Substitutions in a minibinder against an Abi family protein

The target was a bacterial Abi family protein, possibly a single domain of it, with this sequence: MTSTTKETIHAVRRVISTARMETYEAACQVVGDESPAALELYAWNAKVSGALMPPLHVCEVTVRNAVADVLEAIYGPLWPWSATFERSLPAGPMATALRQARDGCSSAGKVIPELSFHFWQRMFTSRYDVRLWQPHLLRVFPNLDAGKPVCQLRQAIYGDLEQVRKLRNRISHHEPIFMRDLTEDFQRIVGLVRMKCVVTTGWMLGHQHALALIQSRP

Its binding site was mostly helical. A largely nonpolar surface ran from F186 and V190 through V198 and W203 to L211, interspersed with polar residues such as Q187 and R194. Loop residues N143, L144, D145 and K148 extended the site.

The starting binder had 63 residues, forming two helices joined by a loop: SLSDETVEKIVREKRRAFKTFLELFFGSGAKDLSEEQKRRSRRELKRAFERGLKEFAEQLRSS

This is the structural model for those sequences.
């Protein structure tokens, strides 16, 4: 494997921009075009960002479909049009998001993918402990520890979703993630899928390529 | 389709990465579980992983 030349470093630095490359140069403790280390970290960061998208996808779909199951059980198959559900939402952005997502849709199944990750995460606030989580948390997430209070389990899920959302947002904006504890992030993703289904978790782990990259950072 | 040798190399790498992860996941990441719950959950997850890995390897050989 030929090492990256100064010509290559200079060309890539120009295209990506000096400002963006400075973040990686500082992390590697190198100056500009003197070492390939910053480009190697940049390339690794791009590769691991891409590799994390399939586990993040499975995690998001797992969580949102479990929440939708609860909403259907409580409000019926047309829950996105339920006035009672809409009134349960905090005024402002959440209610607006629901109305915008259902506009032009004819079924809950079409509304679900139109709602953001943040919308689904917000369903794990204490506002919904009595109506949603006390009766349904362990039903839709059967691998949670039934010996713990539902509010404690729900709060832990909210915290994990917050960290997963931050990671997902940085990836979608092409921002660096190498400063994060990606092992811990991957643990959160695995935990969120496993609380629903061990078989799905094993399947996901067999197909993903992110874990090896996380463990082999340059 | 990939050769058996190439598929076996990919499988070994995934197993190694999984094993390292599993120790961390049921070490610091699963503080809330009893030792019996940890043993049971570890076996269950390992079995599911091996099934998923086998299916993945079969797809690589047949694609």
């Amino acid at each position: 494997m030929t090492s990256t030349t100064k010509e290559t470093i200079h060309a890539v630095r120009r295209v990506i921009s000096t400002a963006r490359m400075e973040t990686y140069e500082a992390a590697c403790q190198v100056v500009g075009d003197e070492s390939p280390a910053a480009l190697e970290l940049y390339a690794w960061n791009a590769k691991v960002s891409g590799a994390l998208m399939p586990p993040l996808h499975v995690c998001e779909v797992t969580v949102r479909n479990a929440v939708a199951d609860v909403l259907e059980a409580i409000y019926g198959p047309l829950w996105p049009w339920s006035a009672t559900f809409e009134r349960s939402l905090p005024a402002g952005p959440m209610a607006t998001a629901l109305r915008q997502a259902r506009d032009g849709c004819s079924s809950a199944g079409k509304v679900i993918p139109e709602l953001s990750f943040h919308f689904w995460q917000r369903m794990f606030t204490s506002r919904y402990d009595v109506r949603l989580w006390q009766p349904h948390l362990l039903r839709v997430f059967p691998n949670l520890d039934a010996g713990k209070p539902v509010c404690q389990l729900r709060q832990a899920i909210y915290g994990d979703l917050e960290q997963v959302r931050k990671l997902r947002n940085r990836i979608s904006h092409h921002e660096p993630i190498f400063m994060r504890d990606l092992t811990e992030d991957f643990q959160r993703i695995v935990g969120l899928v496993r609380m629903k289904c061990v078989v799905t978790t094993g399947w996901m782990l067999g197909h993903q390529h992110a874990l090896a990259l996380i463990q082999s950072r340059p | 389709s990939l050769s058996d040798e190439t598929v076996e190399k990919i499988v070994r790498e995934k197993r190694r990465a999984f094993k390292t992860f599993l120790e961390l996941f049921f070490g610091s990441g699963a503080k809330d579980l009893s030792e019996e719950q940890k043993r049971r959950s570890r076996r269950e997850l390992k079995r599911a992983f091996e099934r998923g890995l086998k299916e993945f390897a079969e797809q690589l050989r047949s694609s």

Its first helix laid F18, F21 and F25 against the target, and its second contributed L45, A48, F49 and F56. Every structure and binding outcome here was computed, not measured.

1. The binder received F21W, and the predicted outcome for binding was essentially no change. In the first helix, F21 had rested against target F186, Q187, V190 and L211. Tryptophan could not be placed reliably, though another aromatic ring may have covered the same surface. The starting design remained the running best.

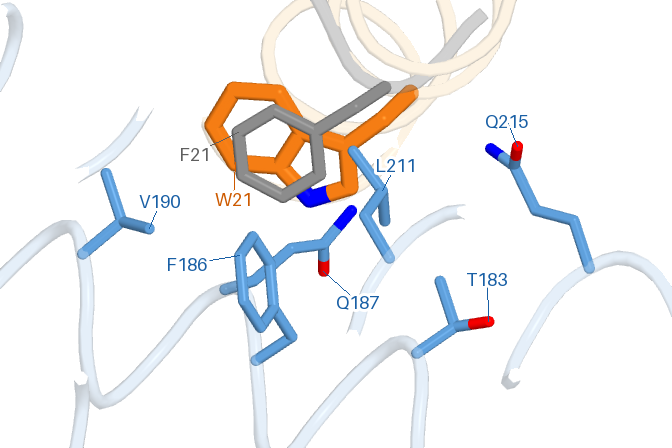
Binder substitution F21W is shown with the old side chain gray, the new one orange, and target residues including F186, V190 and L211 blue. Each close-up shows one of several predicted models, with close polar atoms joined by dashes; the text counts only contacts that most of the models share.

2. With F21V+F56Y, predicted binding went down. Valine removed the ring at position 21, while tyrosine added a hydroxyl to the second-helix ring that had met target G206 and H207. Lost nonpolar coverage was plausible, but the pose was uncertain and the effects inseparable. Neither substitution was kept.

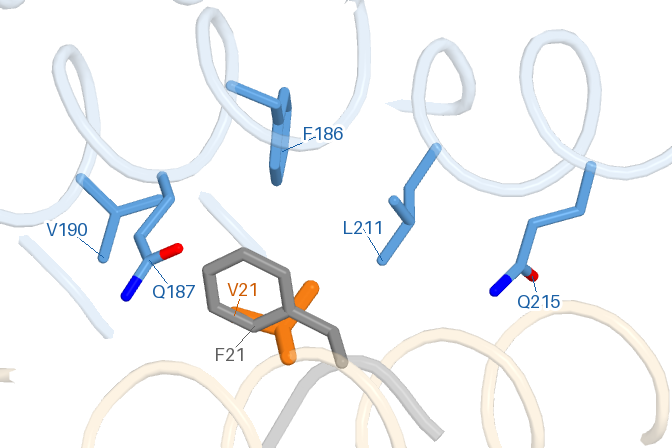
F21V is shown with target F186, Q187, V190 and L211.

3. F25R gave what was predicted to be a poorer binder than the running best, and was dropped. In the first helix, F25 had covered target Q187, V190, G191 and R194. No dependable pose emerged, but arginine presumably sacrificed ring packing and brought a positive charge near that of R194.

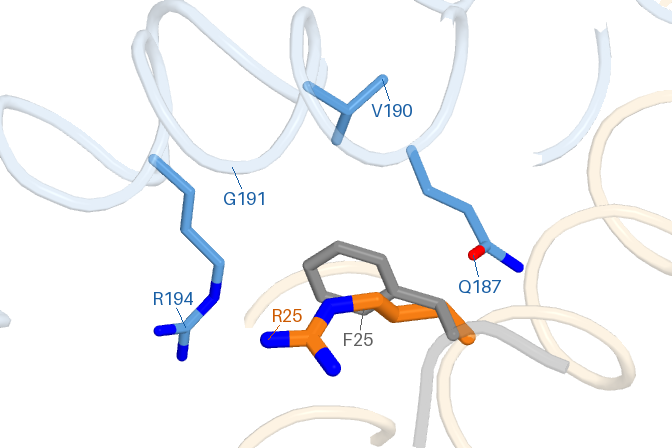
F25R is shown with target Q187, V190, G191 and R194.

4. After A48L, affinity for the target was expected to stay about level. A48, in the second helix, had leaned on target V198. Leucine's placement was unresolved, and its extra nonpolar bulk seemed tolerated without being useful, so alanine stayed.

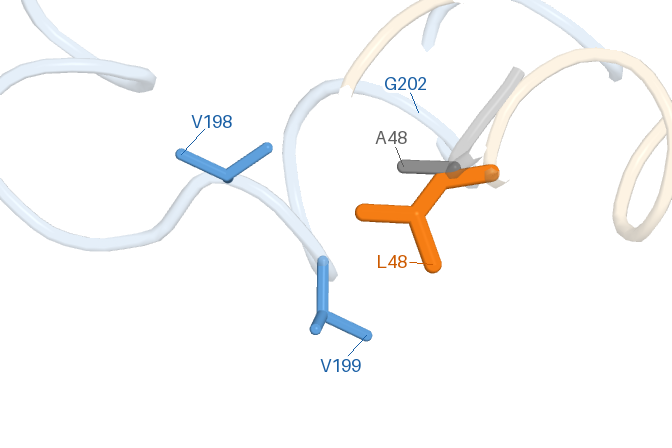
A48L is shown with target V198, V199 and G202.

5. With L24I, the modelled complex stayed about as strong as before. L24, in the first helix, had only grazed target T183 and Q187. Isoleucine had no reliable pose, but an equal-sized replacement at so light a contact might change little. Leucine was retained.

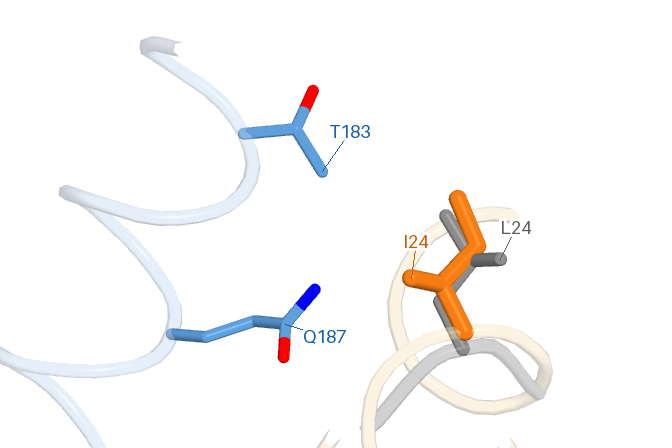
L24I is shown with target T183 and Q187.

6. Carrying G52A, the modelled complex appeared more stable than the running best. Glycine in the second helix had scarcely reached target G202, W203 and G206, whereas alanine packed against W203. Its methyl group probably filled a small gap, and alanine also favors a helix more than glycine does. G52A was carried forward.

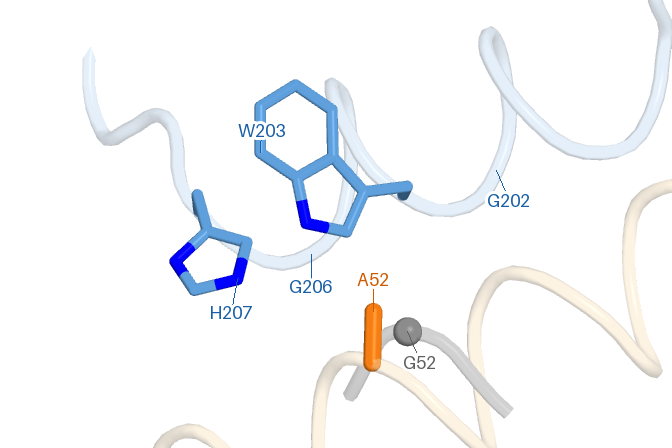
G52A is shown with target G202, W203, G206 and H207.

7. F21I was introduced, and the predicted outcome was a steep decline in binding. Although the new pose was uncertain, branched isoleucine probably could not reproduce the ring's broad contact with target F186, Q187, V190 and L211. Given the tolerance for tryptophan, aromatic shape seemed to matter beyond hydrophobicity. F21 stayed.

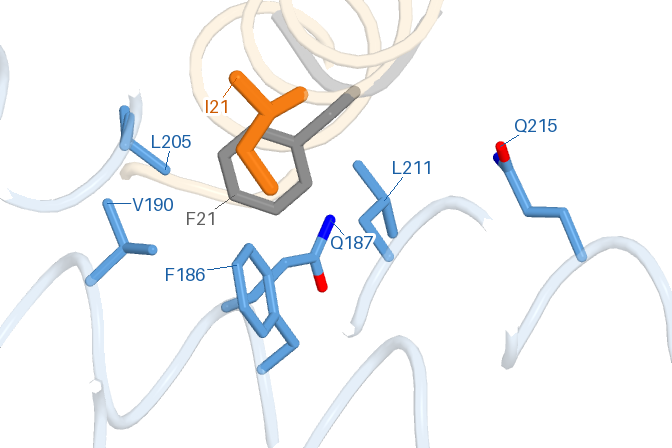
F21I is shown with target F186, Q187, V190 and L211.

8. With A48D, computed binding went down sharply. In the running best, A48 sat against target V199. Aspartate could not be placed with confidence, but burying a charge on this nonpolar surface would likely cost hydration with little in return. The substitution was discarded.

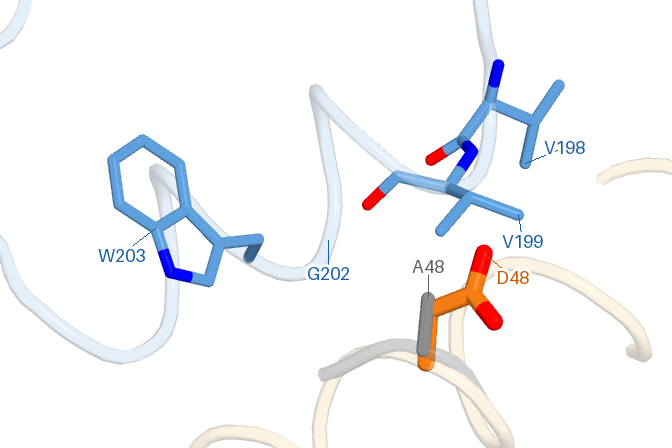
A48D, laid onto the earlier design's pose, is shown with target V198, V199, G202 and W203.

9. L24F+A52V made a binder predicted to be far poorer than the running best. Both substitutions added bulk, position 24 near target T183 and Q187, and position 52 against target W203. Either might have crowded the interface, but no trustworthy pose was available and neither could be singled out. Both were dropped.

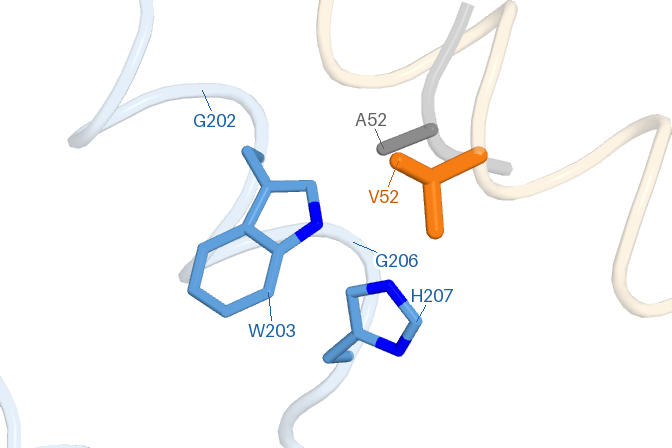
A52V is shown with target G202, W203, G206 and H207.

10. After Q59Y, affinity was expected to decrease. Near the end of the second helix, Q59 had merely brushed target H207, and tyrosine's position was unresolved. These contacts did not explain the loss. Glutamine remained.

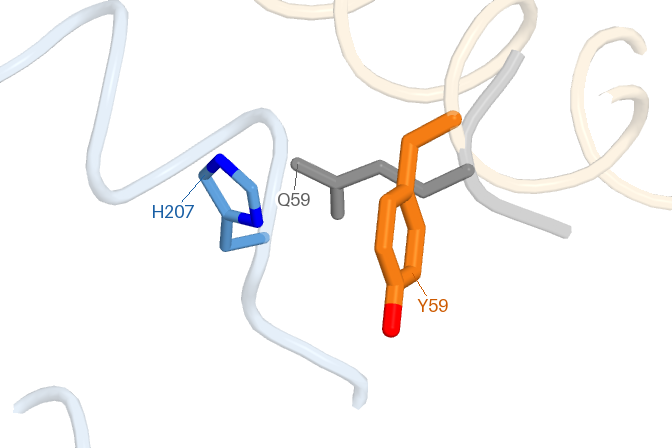
Q59Y is shown with target H207.

11. Owing to L53Q, the modelled complex weakened. L53, in the second helix, had no persistent target contact, and glutamine only skimmed target G206. Leucine may have supported the binder's own nonpolar packing, a role that suits a polar amide less well. L53 was kept.

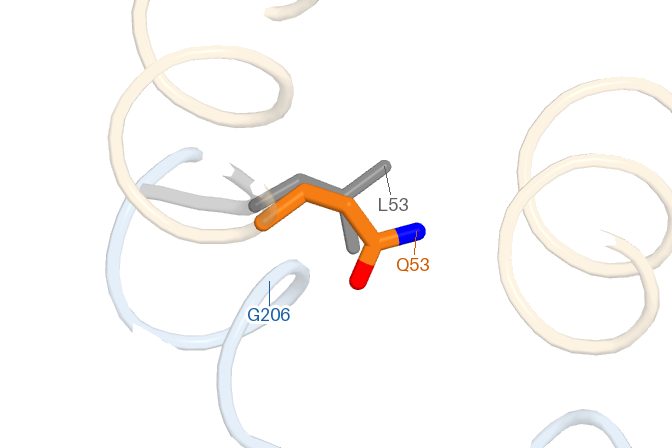
L53Q is shown with target G206.

12. Carrying L22A+F25Y, the predicted complex appeared far more stable, and this design became the running best. Y25 preserved packing against target Q187, V190 and R194 and added a hydrogen bond to R194. In the binder's loop, D32 gained a salt bridge to R194, and the K31 backbone hydrogen-bonded to target K148. Binder S41 lost its bond to R194, and A48 its packing against target V199. Position 22, in the first helix, made no lasting target contact either way. Tyrosine thus offered the more visible explanation, but the gain belonged to the pair.

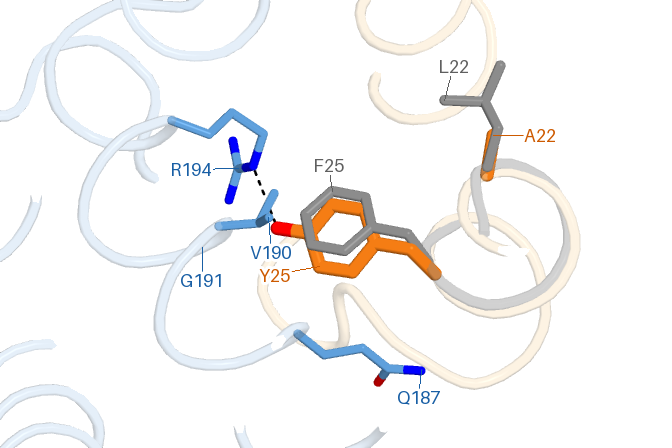
L22A+F25Y is shown with target Q187, V190, G191 and R194.

13. The binder received A48V, and the predicted outcome was a decline in binding. Alanine now touched the target only lightly, whereas valine pressed against V199 and G202. Closer contact did not help, perhaps because valine branches next to the backbone and suits a helix less well than alanine or leucine. A48 stayed.

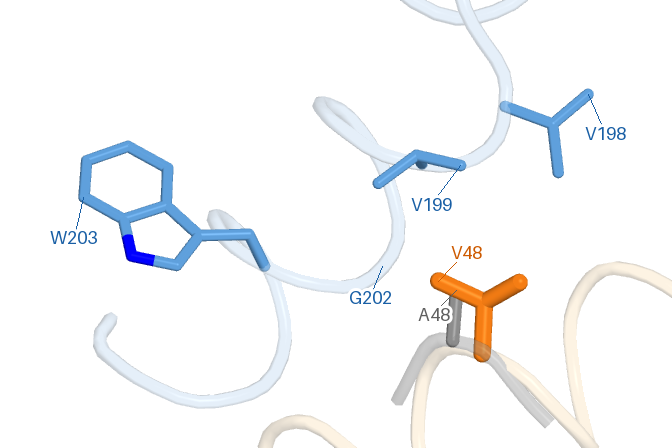
A48V is shown with target V198, V199, G202 and W203.

14. With S41Q, predicted binding went up. Serine in the second helix had by now barely reached target R194. Glutamine hydrogen-bonded to R194 and to the backbone of target N143, and packed against N143 and V198. Its length apparently let it bridge the target's helix and loop. Binder D32 and Q37 also gained hydrogen bonds to the backbones of target D145 and L144, respectively, and A48 settled against V199 again. S41Q was carried forward.

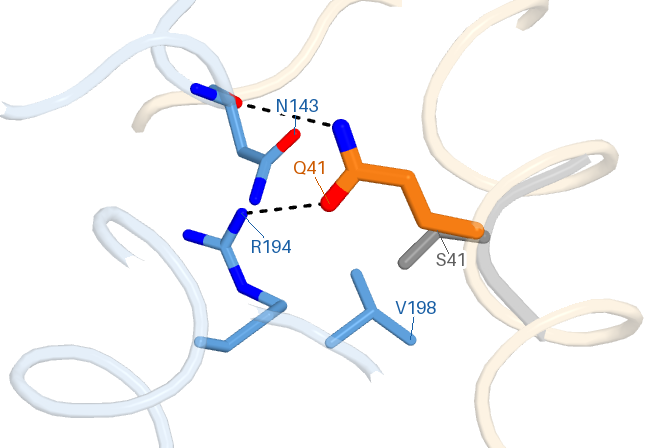
S41Q is shown with target N143, R194 and V198.

15. L24F alone gave a binder predicted to be far poorer than the running best. Phenylalanine packed against target T183 and Q187, which leucine had only grazed. A large nonpolar ring may have crowded these polar residues or shielded them from water. The result suggested that L24F could have sufficed for the loss in trial 9, leaving A52V's effect unknown. Leucine stayed.

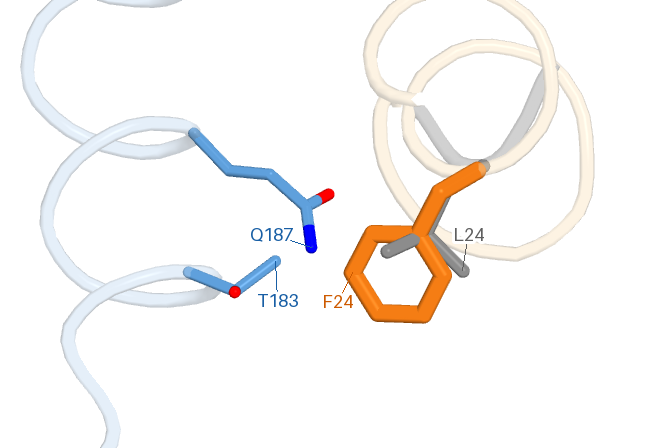
L24F is shown with target T183 and Q187.

16. After F56H, affinity was expected to stay roughly the same. F56 now made only faint contact with target G206 and H209, while histidine rested against H207. The new contact brought no evident benefit, so F56 remained.

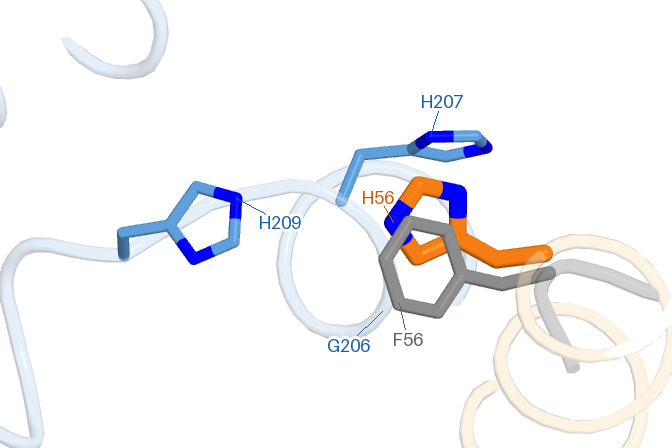
F56H is shown with target G206, H207 and H209.

17. Owing to Y25R, the modelled complex weakened greatly. The substitution removed the side chain that had packed against target Q187 and V190 and hydrogen-bonded to R194. The pose was uncertain, but as in trial 3, lost packing and charge repulsion were plausible causes. Y25 was retained.

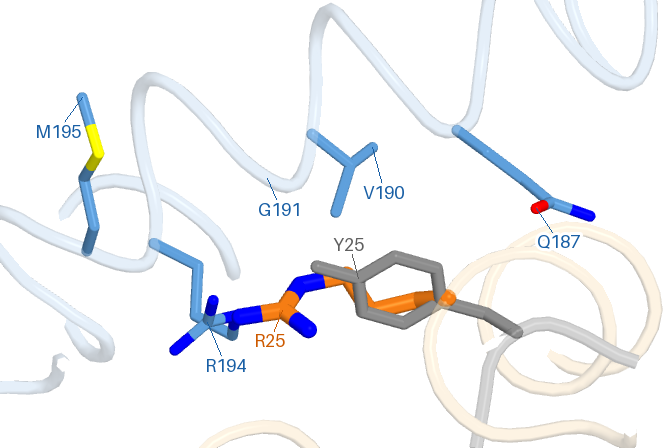
Y25R, laid onto the earlier design's pose, is shown with target Q187, V190 and R194.

18. Carrying F21Y+Y25Q, the predicted complex appeared far less stable than the running best. Tyrosine added a hydroxyl where F21 had faced target F186, V190 and L211, and glutamine removed the ring beside target R194. Either could have hurt, and no reliable pose emerged. Neither was kept.

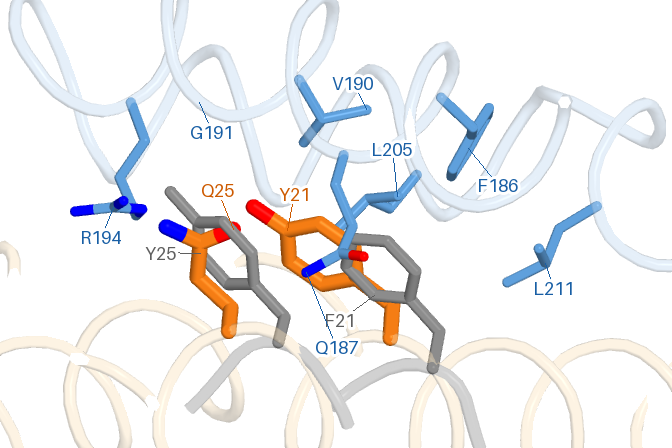
F21Y+Y25Q is shown with target F186, Q187, V190, R194 and L211.

The best design overall came from trial 14, carried L22A+F25Y+S41Q+G52A, and was predicted to bind far better than the start, with a confidently modelled interface. Its sequence was: SLSDETVEKIVREKRRAFKTFAELYFGSGAKDLSEEQKRRQRRELKRAFERALKEFAEQLRSS

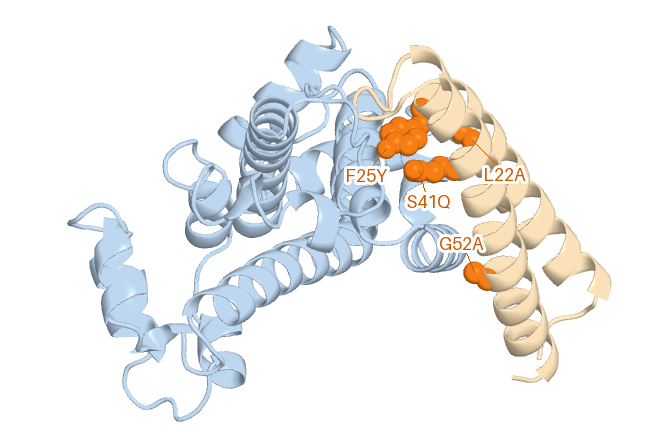
The final complex is shown with the target pale blue, the binder pale orange, and side chains that differ from the start as orange spheres.

For this target, the predictions favored aromatic anchors on the binder's first helix: phenylalanine at 21, with tryptophan tolerated, and tyrosine at 25, introduced together with L22A. Around target R194 and the neighboring loop, they favored a polar network of binder Y25, D32 and Q41. On the second helix, alanine suited positions 48 and 52, facing target V199, G202 and W203. Binder K14 bonded to the target's backbone, and F18, L45 and F49 covered target L205, although none of these was varied.

The predictions disfavored isoleucine at binder position 21, phenylalanine at 24, arginine at 25, aspartate or valine at 48, glutamine at 53 and tyrosine at 59. Overall, they favored retained rings, small helix-forming residues at close approaches, and polar side chains long enough to reach a partner.